# Nanobody replacements at the surface of the Prp protease

The target was Prp, a cysteine protease from Bacillota that processes a ribosomal protein. Every structure and binding effect described here was computed, not measured.

Target sequence: MIEVIFKKNNKLIKFSSKGHANFNENGKDLICSAVSSIIIGGLNALQNKDSFVIKIKSGYVDVESLIDASEHDIIVFETIYIQLKTIEENYSKYLKVI

Starting nanobody: QVQLQESGGGLVQAGGSLRLSCAASGNISRDDRMGWYRQAPGKEREFVAGIKYSGRTLYADSVKGRFTISRDNAKNTVYLQMNSLKPEDTAVYYCAVIVKLPGQSVSQDRYWGQGTQVTVSS

The predicted pose of the binder on its target:
């Protein structure tokens, strides 16, 4: 199961993702691919990347803002969240978004 | 692979000043960021200030105007000049390096020093 945690305190962002969906045991995990595309694509859209510390490993993403995030970058994280919640609606056994 | 040595902590009266130093050894690239975090008792470690090889700086709002970060690229050393110190600045101050991981456009990691105590008495 993939667990995503998104916290916003005013303009300070904390975001993490850990785990594997294990949706497709034939080595093609569509849920992992969808979640990874949403998260990595979103992080690449950040404009003020120096305002964050971003760590990416297999099955693990951690993001922390160092200062208040810009309006643009807040929208990026909110969009990531909405897309992940959309997947969770039909795949709650494989993805949990908090 | 990166070693960090902080110095300059101590006890100071409110309104006073301290200058922290952090010497880095090991493999530091021009894409890496150096900076300072602090941790007060019972609180989470928080970002204070950061600086890039280019000299671009970043400050937490709580220290803007009072703290100045600088670096000497030839010595791989960063400094934190702390002025107008307040009791709420009391914490262990950690030097940090934020390294860009190879083969990734955005992925980073953090390495920590052992910390130096700053105590601001009222």

Numbering is sequential along each chain and follows no antibody scheme. The target site comprised helix residues I40, L43, N44 and K49 to S51, strand residues K14 and F52 to I56, and loop residues L66 to D68. The starting nanobody had no reliable predicted pose. Each design was made from, and compared with, the best so far, called the parent.

## Q108H and R110Q

With Q108H and R110Q in CDR3, the design ranked better and became the parent. A defined pose emerged, in which H108 lay against target V53 and I54 and hydrogen-bonded to the I54 backbone, including a bond between the two main chains. Q110 rested on target V53 and K55 and hydrogen-bonded to K55. CDR3 thus appeared to pair with the edge of a target strand, though neither replacement could be credited alone.

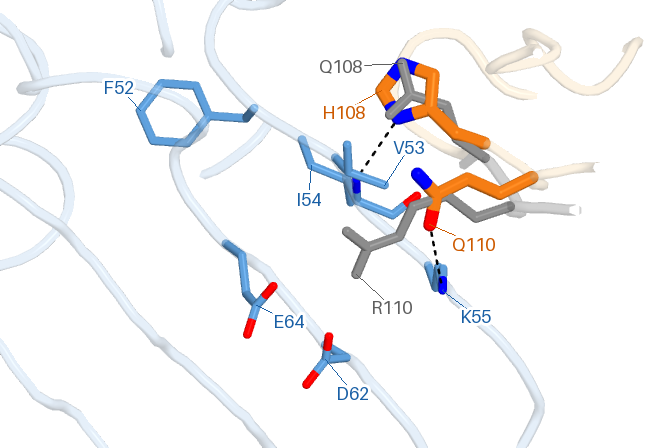
Q108H and R110Q beside target F52 to K55, D62 and E64, with old side chains gray, new ones orange and target residues blue. These views use one predicted model apiece and draw its polar contacts as dashes; the text follows the consensus of the predictions, so the two can differ.

## R33I and H108L

Combining R33I in CDR1 with H108L ranked far worse, and no dependable pose remained. R33 had packed against target D50 and hydrogen-bonded to the backbone of D50 and F52. Both new side chains were purely hydrocarbon, so neither could supply the hydrogen bonds available to arginine or histidine.

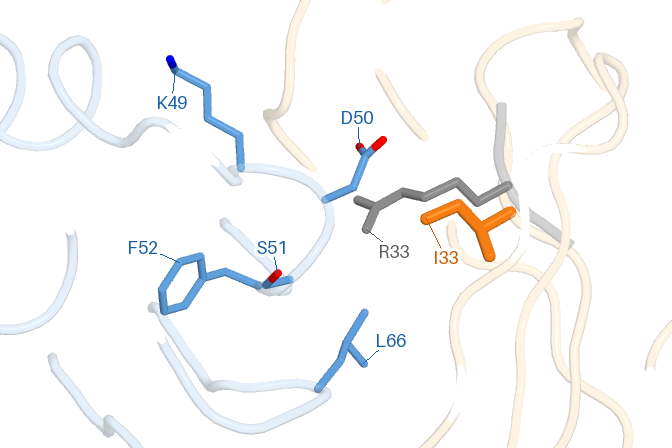
R33I near target K49 to F52 and L66.

## H108W and Q110F

The H108W and Q110F design was expected to be a much weaker binder. Its position on the target became uncertain. Phenylalanine could not reproduce the Q110 hydrogen bond to target K55, and tryptophan may have been too large for the space beside V53 and I54.

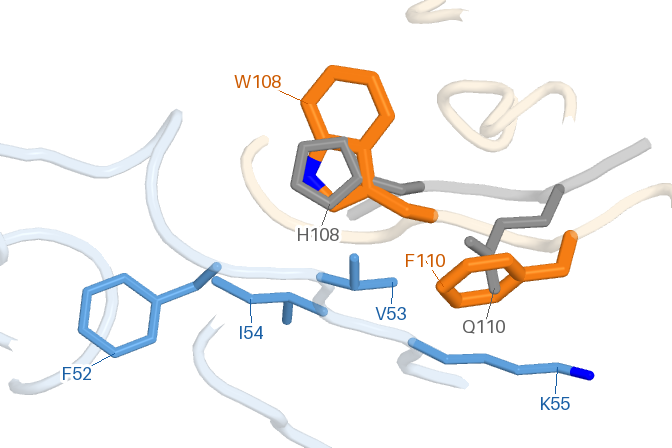
H108W and Q110F along target F52 to K55.

## V106I and S107N

The CDR3 pair V106I and S107N ranked better and was carried forward. V106 had touched target L43, K49 and I54, whereas the longer I106 touched L43, N44, K49 and I56. Like serine, N107 packed against target I56 and hydrogen-bonded to its backbone. The wider reach of isoleucine may have helped, but the two effects were not separated.

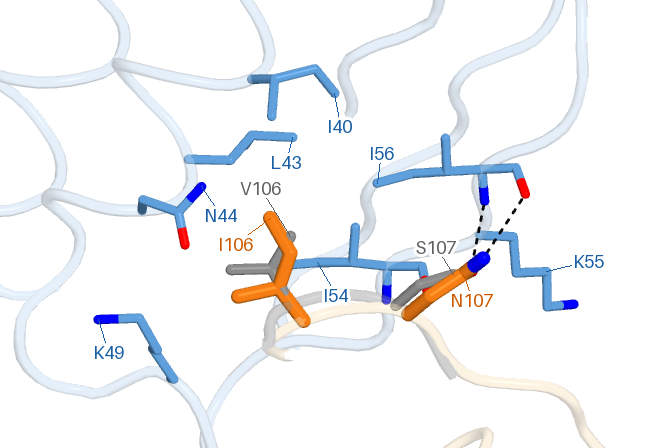
V106I and S107N with target I40, L43, N44, K49 and I54 to I56.

## L58K and H108P

L58K in CDR2, together with H108P, ranked far worse and left the pose unresolved. L58 had only grazed target D50, L66 and I67. Proline lacks a backbone NH and could have disrupted the pairing with target I54, while lysine brought a charge toward a largely hydrophobic loop.

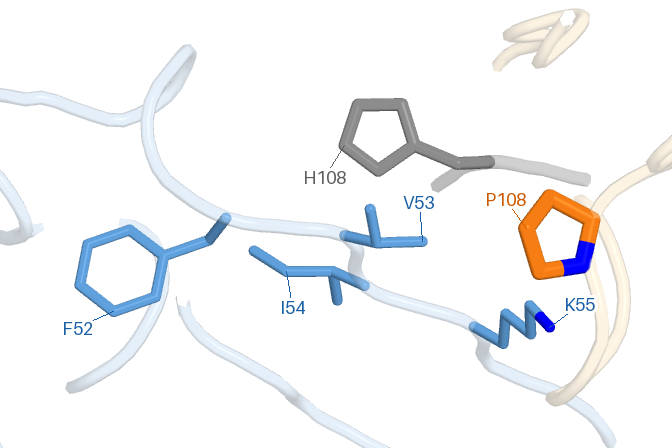
H108P near target F52 to K55, with the variant superimposed on the earlier design's pose.

## R33I and Q110R

A design carrying R33I and Q110R ranked about level with the parent and was not kept. I33 lost the arginine's hydrogen bonds and only brushed target D50 and L66. R110 stayed on target V53 but exchanged the K55 hydrogen bond for a salt bridge with E64. Binder D109 also gained a salt bridge with target K55, and binder I98 reached L66, so gains may have offset losses. This tolerance of I33 suggested that H108L had been the more damaging half of the earlier pair.

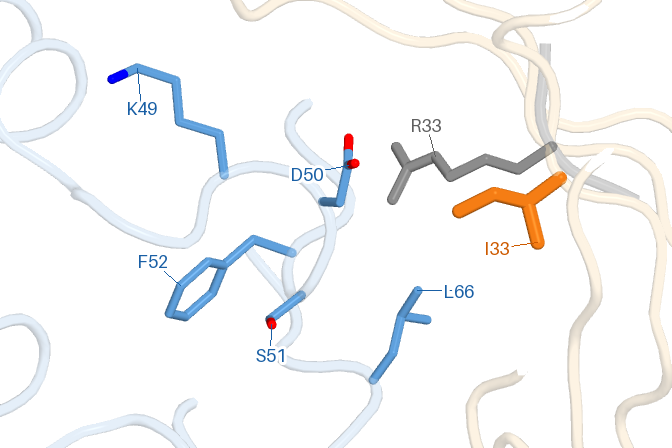
R33I beside target K49 to F52 and L66.

## N107I

N107I alone was expected to give a weaker binder. Isoleucine still packed against target I56, but the hydrogen bond to its backbone disappeared. Binder R33 and K52 also lost contacts around target D50, while I98 gained one with L66. Since serine and asparagine had both made the I56 bond, a polar side chain seemed to matter here.

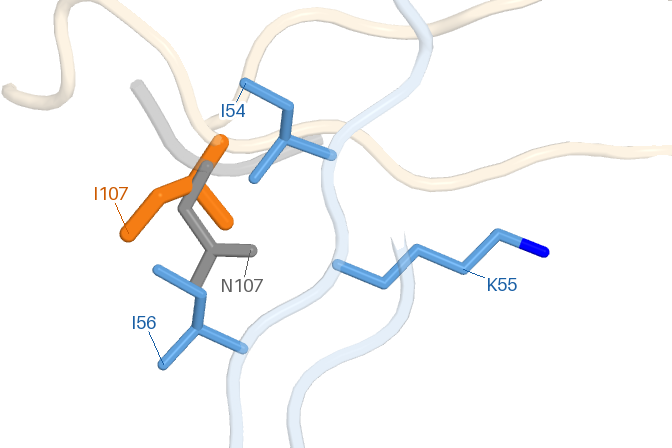
N107I next to target I54, K55 and I56.

## S105P

The CDR3 replacement S105P ranked better and gave the next parent. Serine had hydrogen-bonded to target N44, whereas proline made no persistent target contact. Binder R33 traded its D50 packing and F52 bond for a salt bridge with D50, binder K52 stopped packing on D50, and I98 reached target L66. Proline may have stiffened the loop in a useful shape, although the local contacts did not explain the gain.

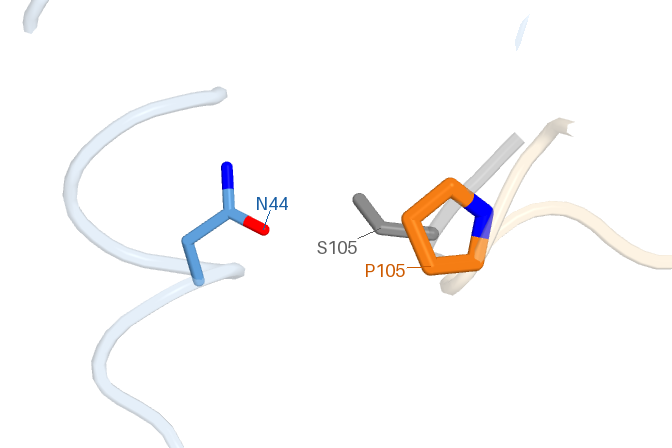
S105P near target N44.

## I98V

Shortening the CDR3 side chain with I98V ranked worse. Isoleucine had spanned target V53 and L66, but valine reached only V53. Binder Q110 also lost its V53 packing, R33 reverted from the salt bridge to its earlier contacts, and Y37 met target L66. The extra carbon of isoleucine probably filled this hydrophobic patch better.

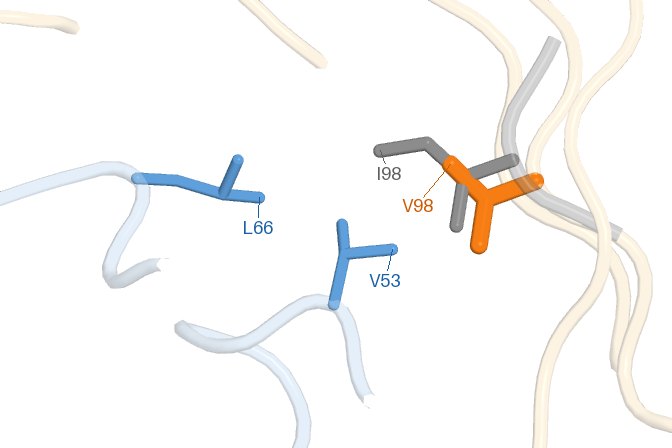
I98V with target V53 and L66.

## I106V and H108D

Together, I106V and H108D were expected to make a far weaker binder. V106 kept target L43 and K49 and touched I54 in place of I56. D108 retained the hydrogen bonds to the I54 backbone but lost the packing on V53 and I54. Because valine had served at 106 in an earlier parent, the missing histidine ring was the likelier cause.

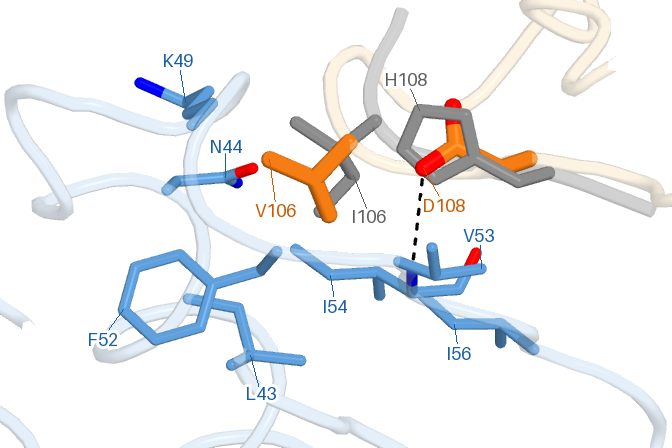
H108D and I106V with target L43, N44, K49, F52 to I54 and I56.

## N107W

On its own, N107W ranked far worse. Tryptophan packed against target I56 without bonding to its backbone, and binder I98 lost contact with L66. As with isoleucine, hydrophobic contact apparently could not replace the hydrogen bond, and the greater bulk may have added to the cost.

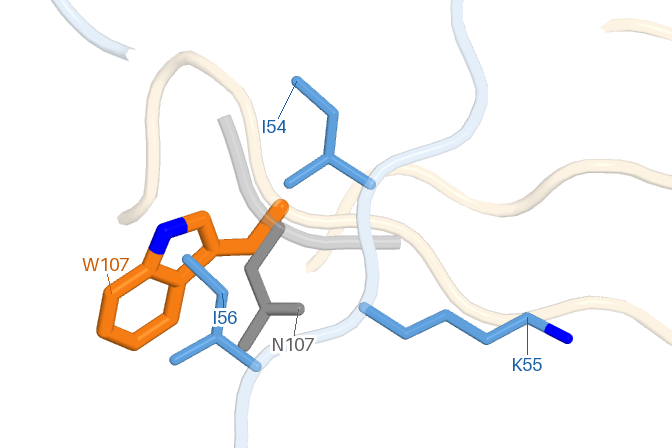
N107W beside target I54, K55 and I56.

## R33H and N107F

Pairing R33H with N107F ranked far worse and yielded no trustworthy pose. The shorter, mostly neutral histidine was probably a poor substitute in the salt bridge with target D50. Phenylalanine had no side-chain group to bond with the I56 backbone, consistent with the other losses at 107.

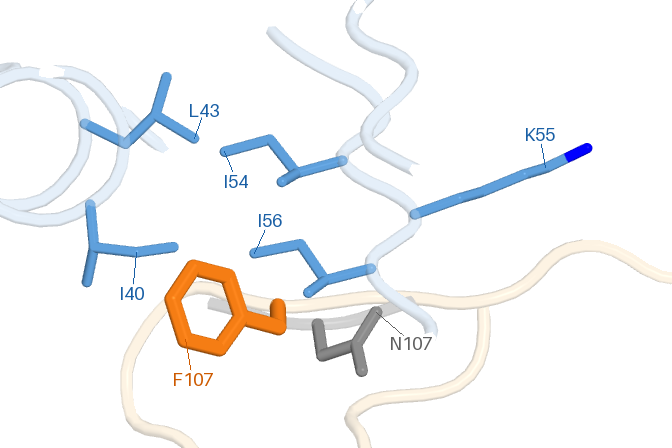
N107F near target I40, L43 and I54 to I56.

## N107W and H108F

The aromatic pair N107W and H108F was expected to be a much weaker binder, and it could not be placed reliably. Both original residues had been bonded to the target strand, at I56 and I54. N107W had already been costly alone, so little could be inferred about F108.

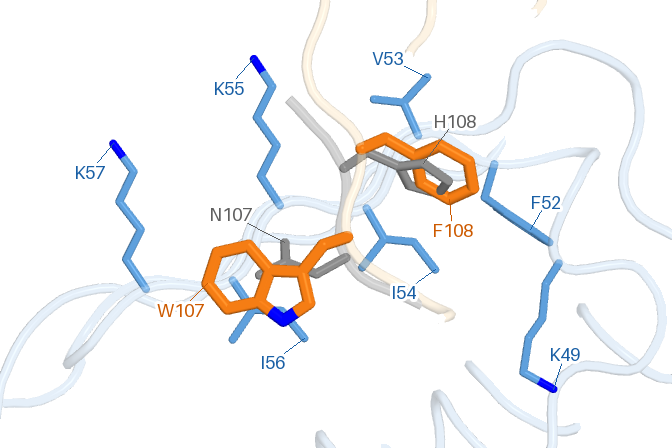
H108F and N107W with target K49 and F52 to K57.

## L58F and H108R

With L58F and H108R, the design ranked far worse and again lacked a settled pose. L58 had by then been packing against target L66 and I67, where phenylalanine may have fitted poorly. Arginine replaced the compact ring on V53 and I54 with a long, positive side chain near target K55.

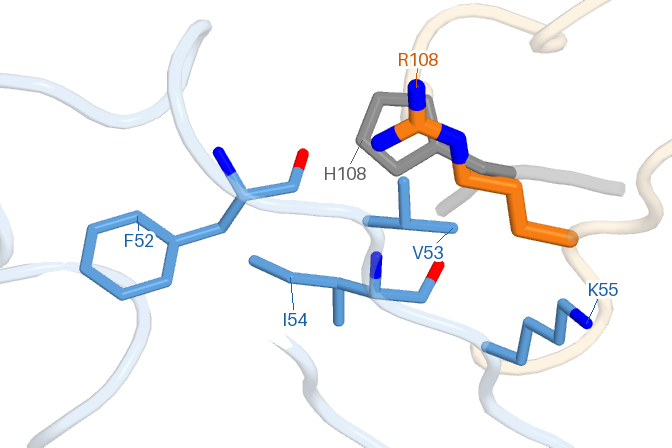
H108R near target F52 to K55, with the variant overlaid on the earlier design's pose.

## N107I and H108L

The aliphatic pair N107I and H108L ranked far worse. No clear pose survived the removal of both polar side chains from the strand contact. The loss exceeded that of N107I alone in an earlier parent, suggesting an added cost from leucine.

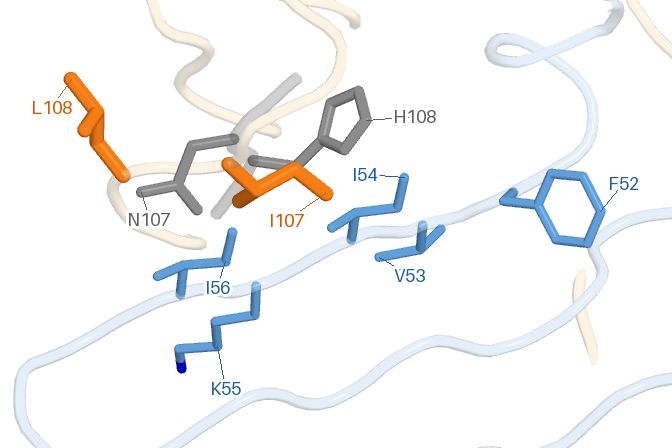
N107I and H108L along target F52 to I56.

## N107I and H108Y

Combining N107I with H108Y was also expected to give a far weaker binder, with no dependable placement. Tyrosine offered a ring and a polar group, but its larger size may not have suited the histidine's place on target V53 and I54. I107 again could not supply the side-chain bond to I56.

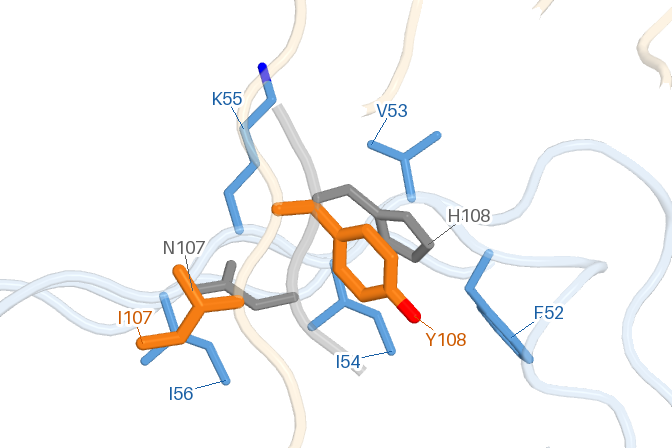
H108Y and N107I along target F52 to I56.

## Y59W and I106D

Y59W in CDR2, with I106D, ranked better and became the parent. W59, like tyrosine, only grazed target I67. D106 gave up the packing on target L43, K49 and I56 for slight contact with K49, I54 and I56. Binder R33 exchanged its salt bridge for D50 packing and the F52 backbone bond, binder K52 regained D50 packing, and I98 left L66. Attraction between aspartate and target K49 was possible, but the contacts did not clearly account for the improvement.

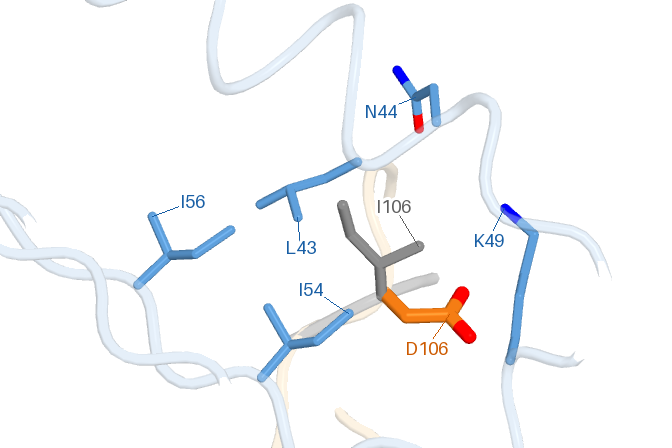
I106D with target L43, N44, K49, I54 and I56.

## L58Q and D106E

The L58Q and D106E design ranked far worse. Neither new residue held a lasting target contact, and binder K52 lost its packing on D50. Glutamine probably suited target L66 and I67 less well than leucine, though the longer acid at 106 could also have contributed.

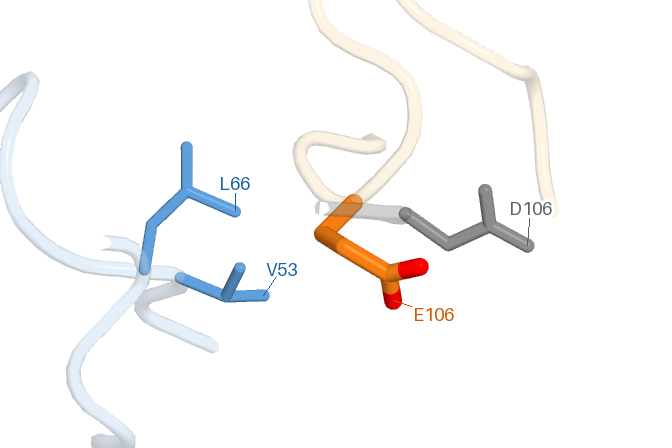
D106E with target V53 and L66, the old binder superimposed on the new pose.

## R56Q

R56Q in CDR2 left the ranking essentially unchanged and was not retained. Both side chains made only marginal contact with target D50, suggesting that this charge mattered little. Binder R33 lost its contacts with D50 and F52, while I98 gained packing on target L66 and D106 on K49.

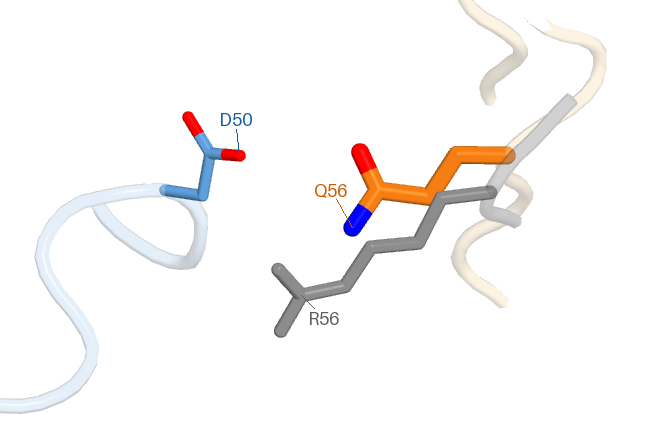
R56Q near target D50.

## Final design and target preferences

The best design came from the Y59W and I106D step and ranked far better than the start, with a confidently predicted interface. It differed from the start by Y59W, S105P, V106D, S107N, Q108H and R110Q.

Final nanobody: QVQLQESGGGLVQAGGSLRLSCAASGNISRDDRMGWYRQAPGKEREFVAGIKYSGRTLWADSVKGRFTISRDNAKNTVYLQMNSLKPEDTAVYYCAVIVKLPGQPDNHDQYWGQGTQVTVSS

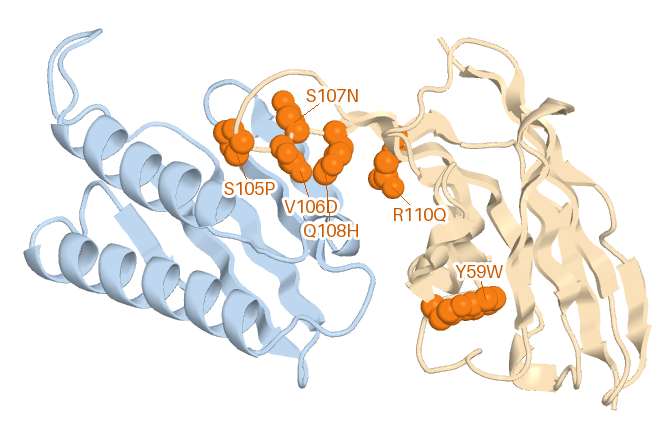
The final complex, with the target pale blue, the binder pale orange and side chains that differ from the start shown as orange spheres.

The predictions favored a CDR3 laid along target V53 to I56. Binder 107 needed a small polar side chain bonded to the I56 backbone. Histidine at 108 combined packing with bonds to I54, and every design that replaced it ranked far worse, although each carried a second replacement. Isoleucine was preferred to valine at 98, and glutamine at 110 bonded to target K55, with arginine also tolerated in one pair. Proline was favored at 105 and packed against target I40, L43 and I56 in the final model, while 106 accepted either a branched hydrophobic residue or aspartate.

Outside CDR3, binder F47 and L58 covered target L66 and I67, binder R33 and K52 engaged D50, and binder E44 formed a salt bridge with K14. The R33 contacts varied and appeared less essential. Binder D61 remained near the like-charged target D68, an untested possible liability. Overall, the predictions argued against hydrophobic or bulky residues at 107, a shorter side chain at 98 and, less certainly, replacing H108 or L58.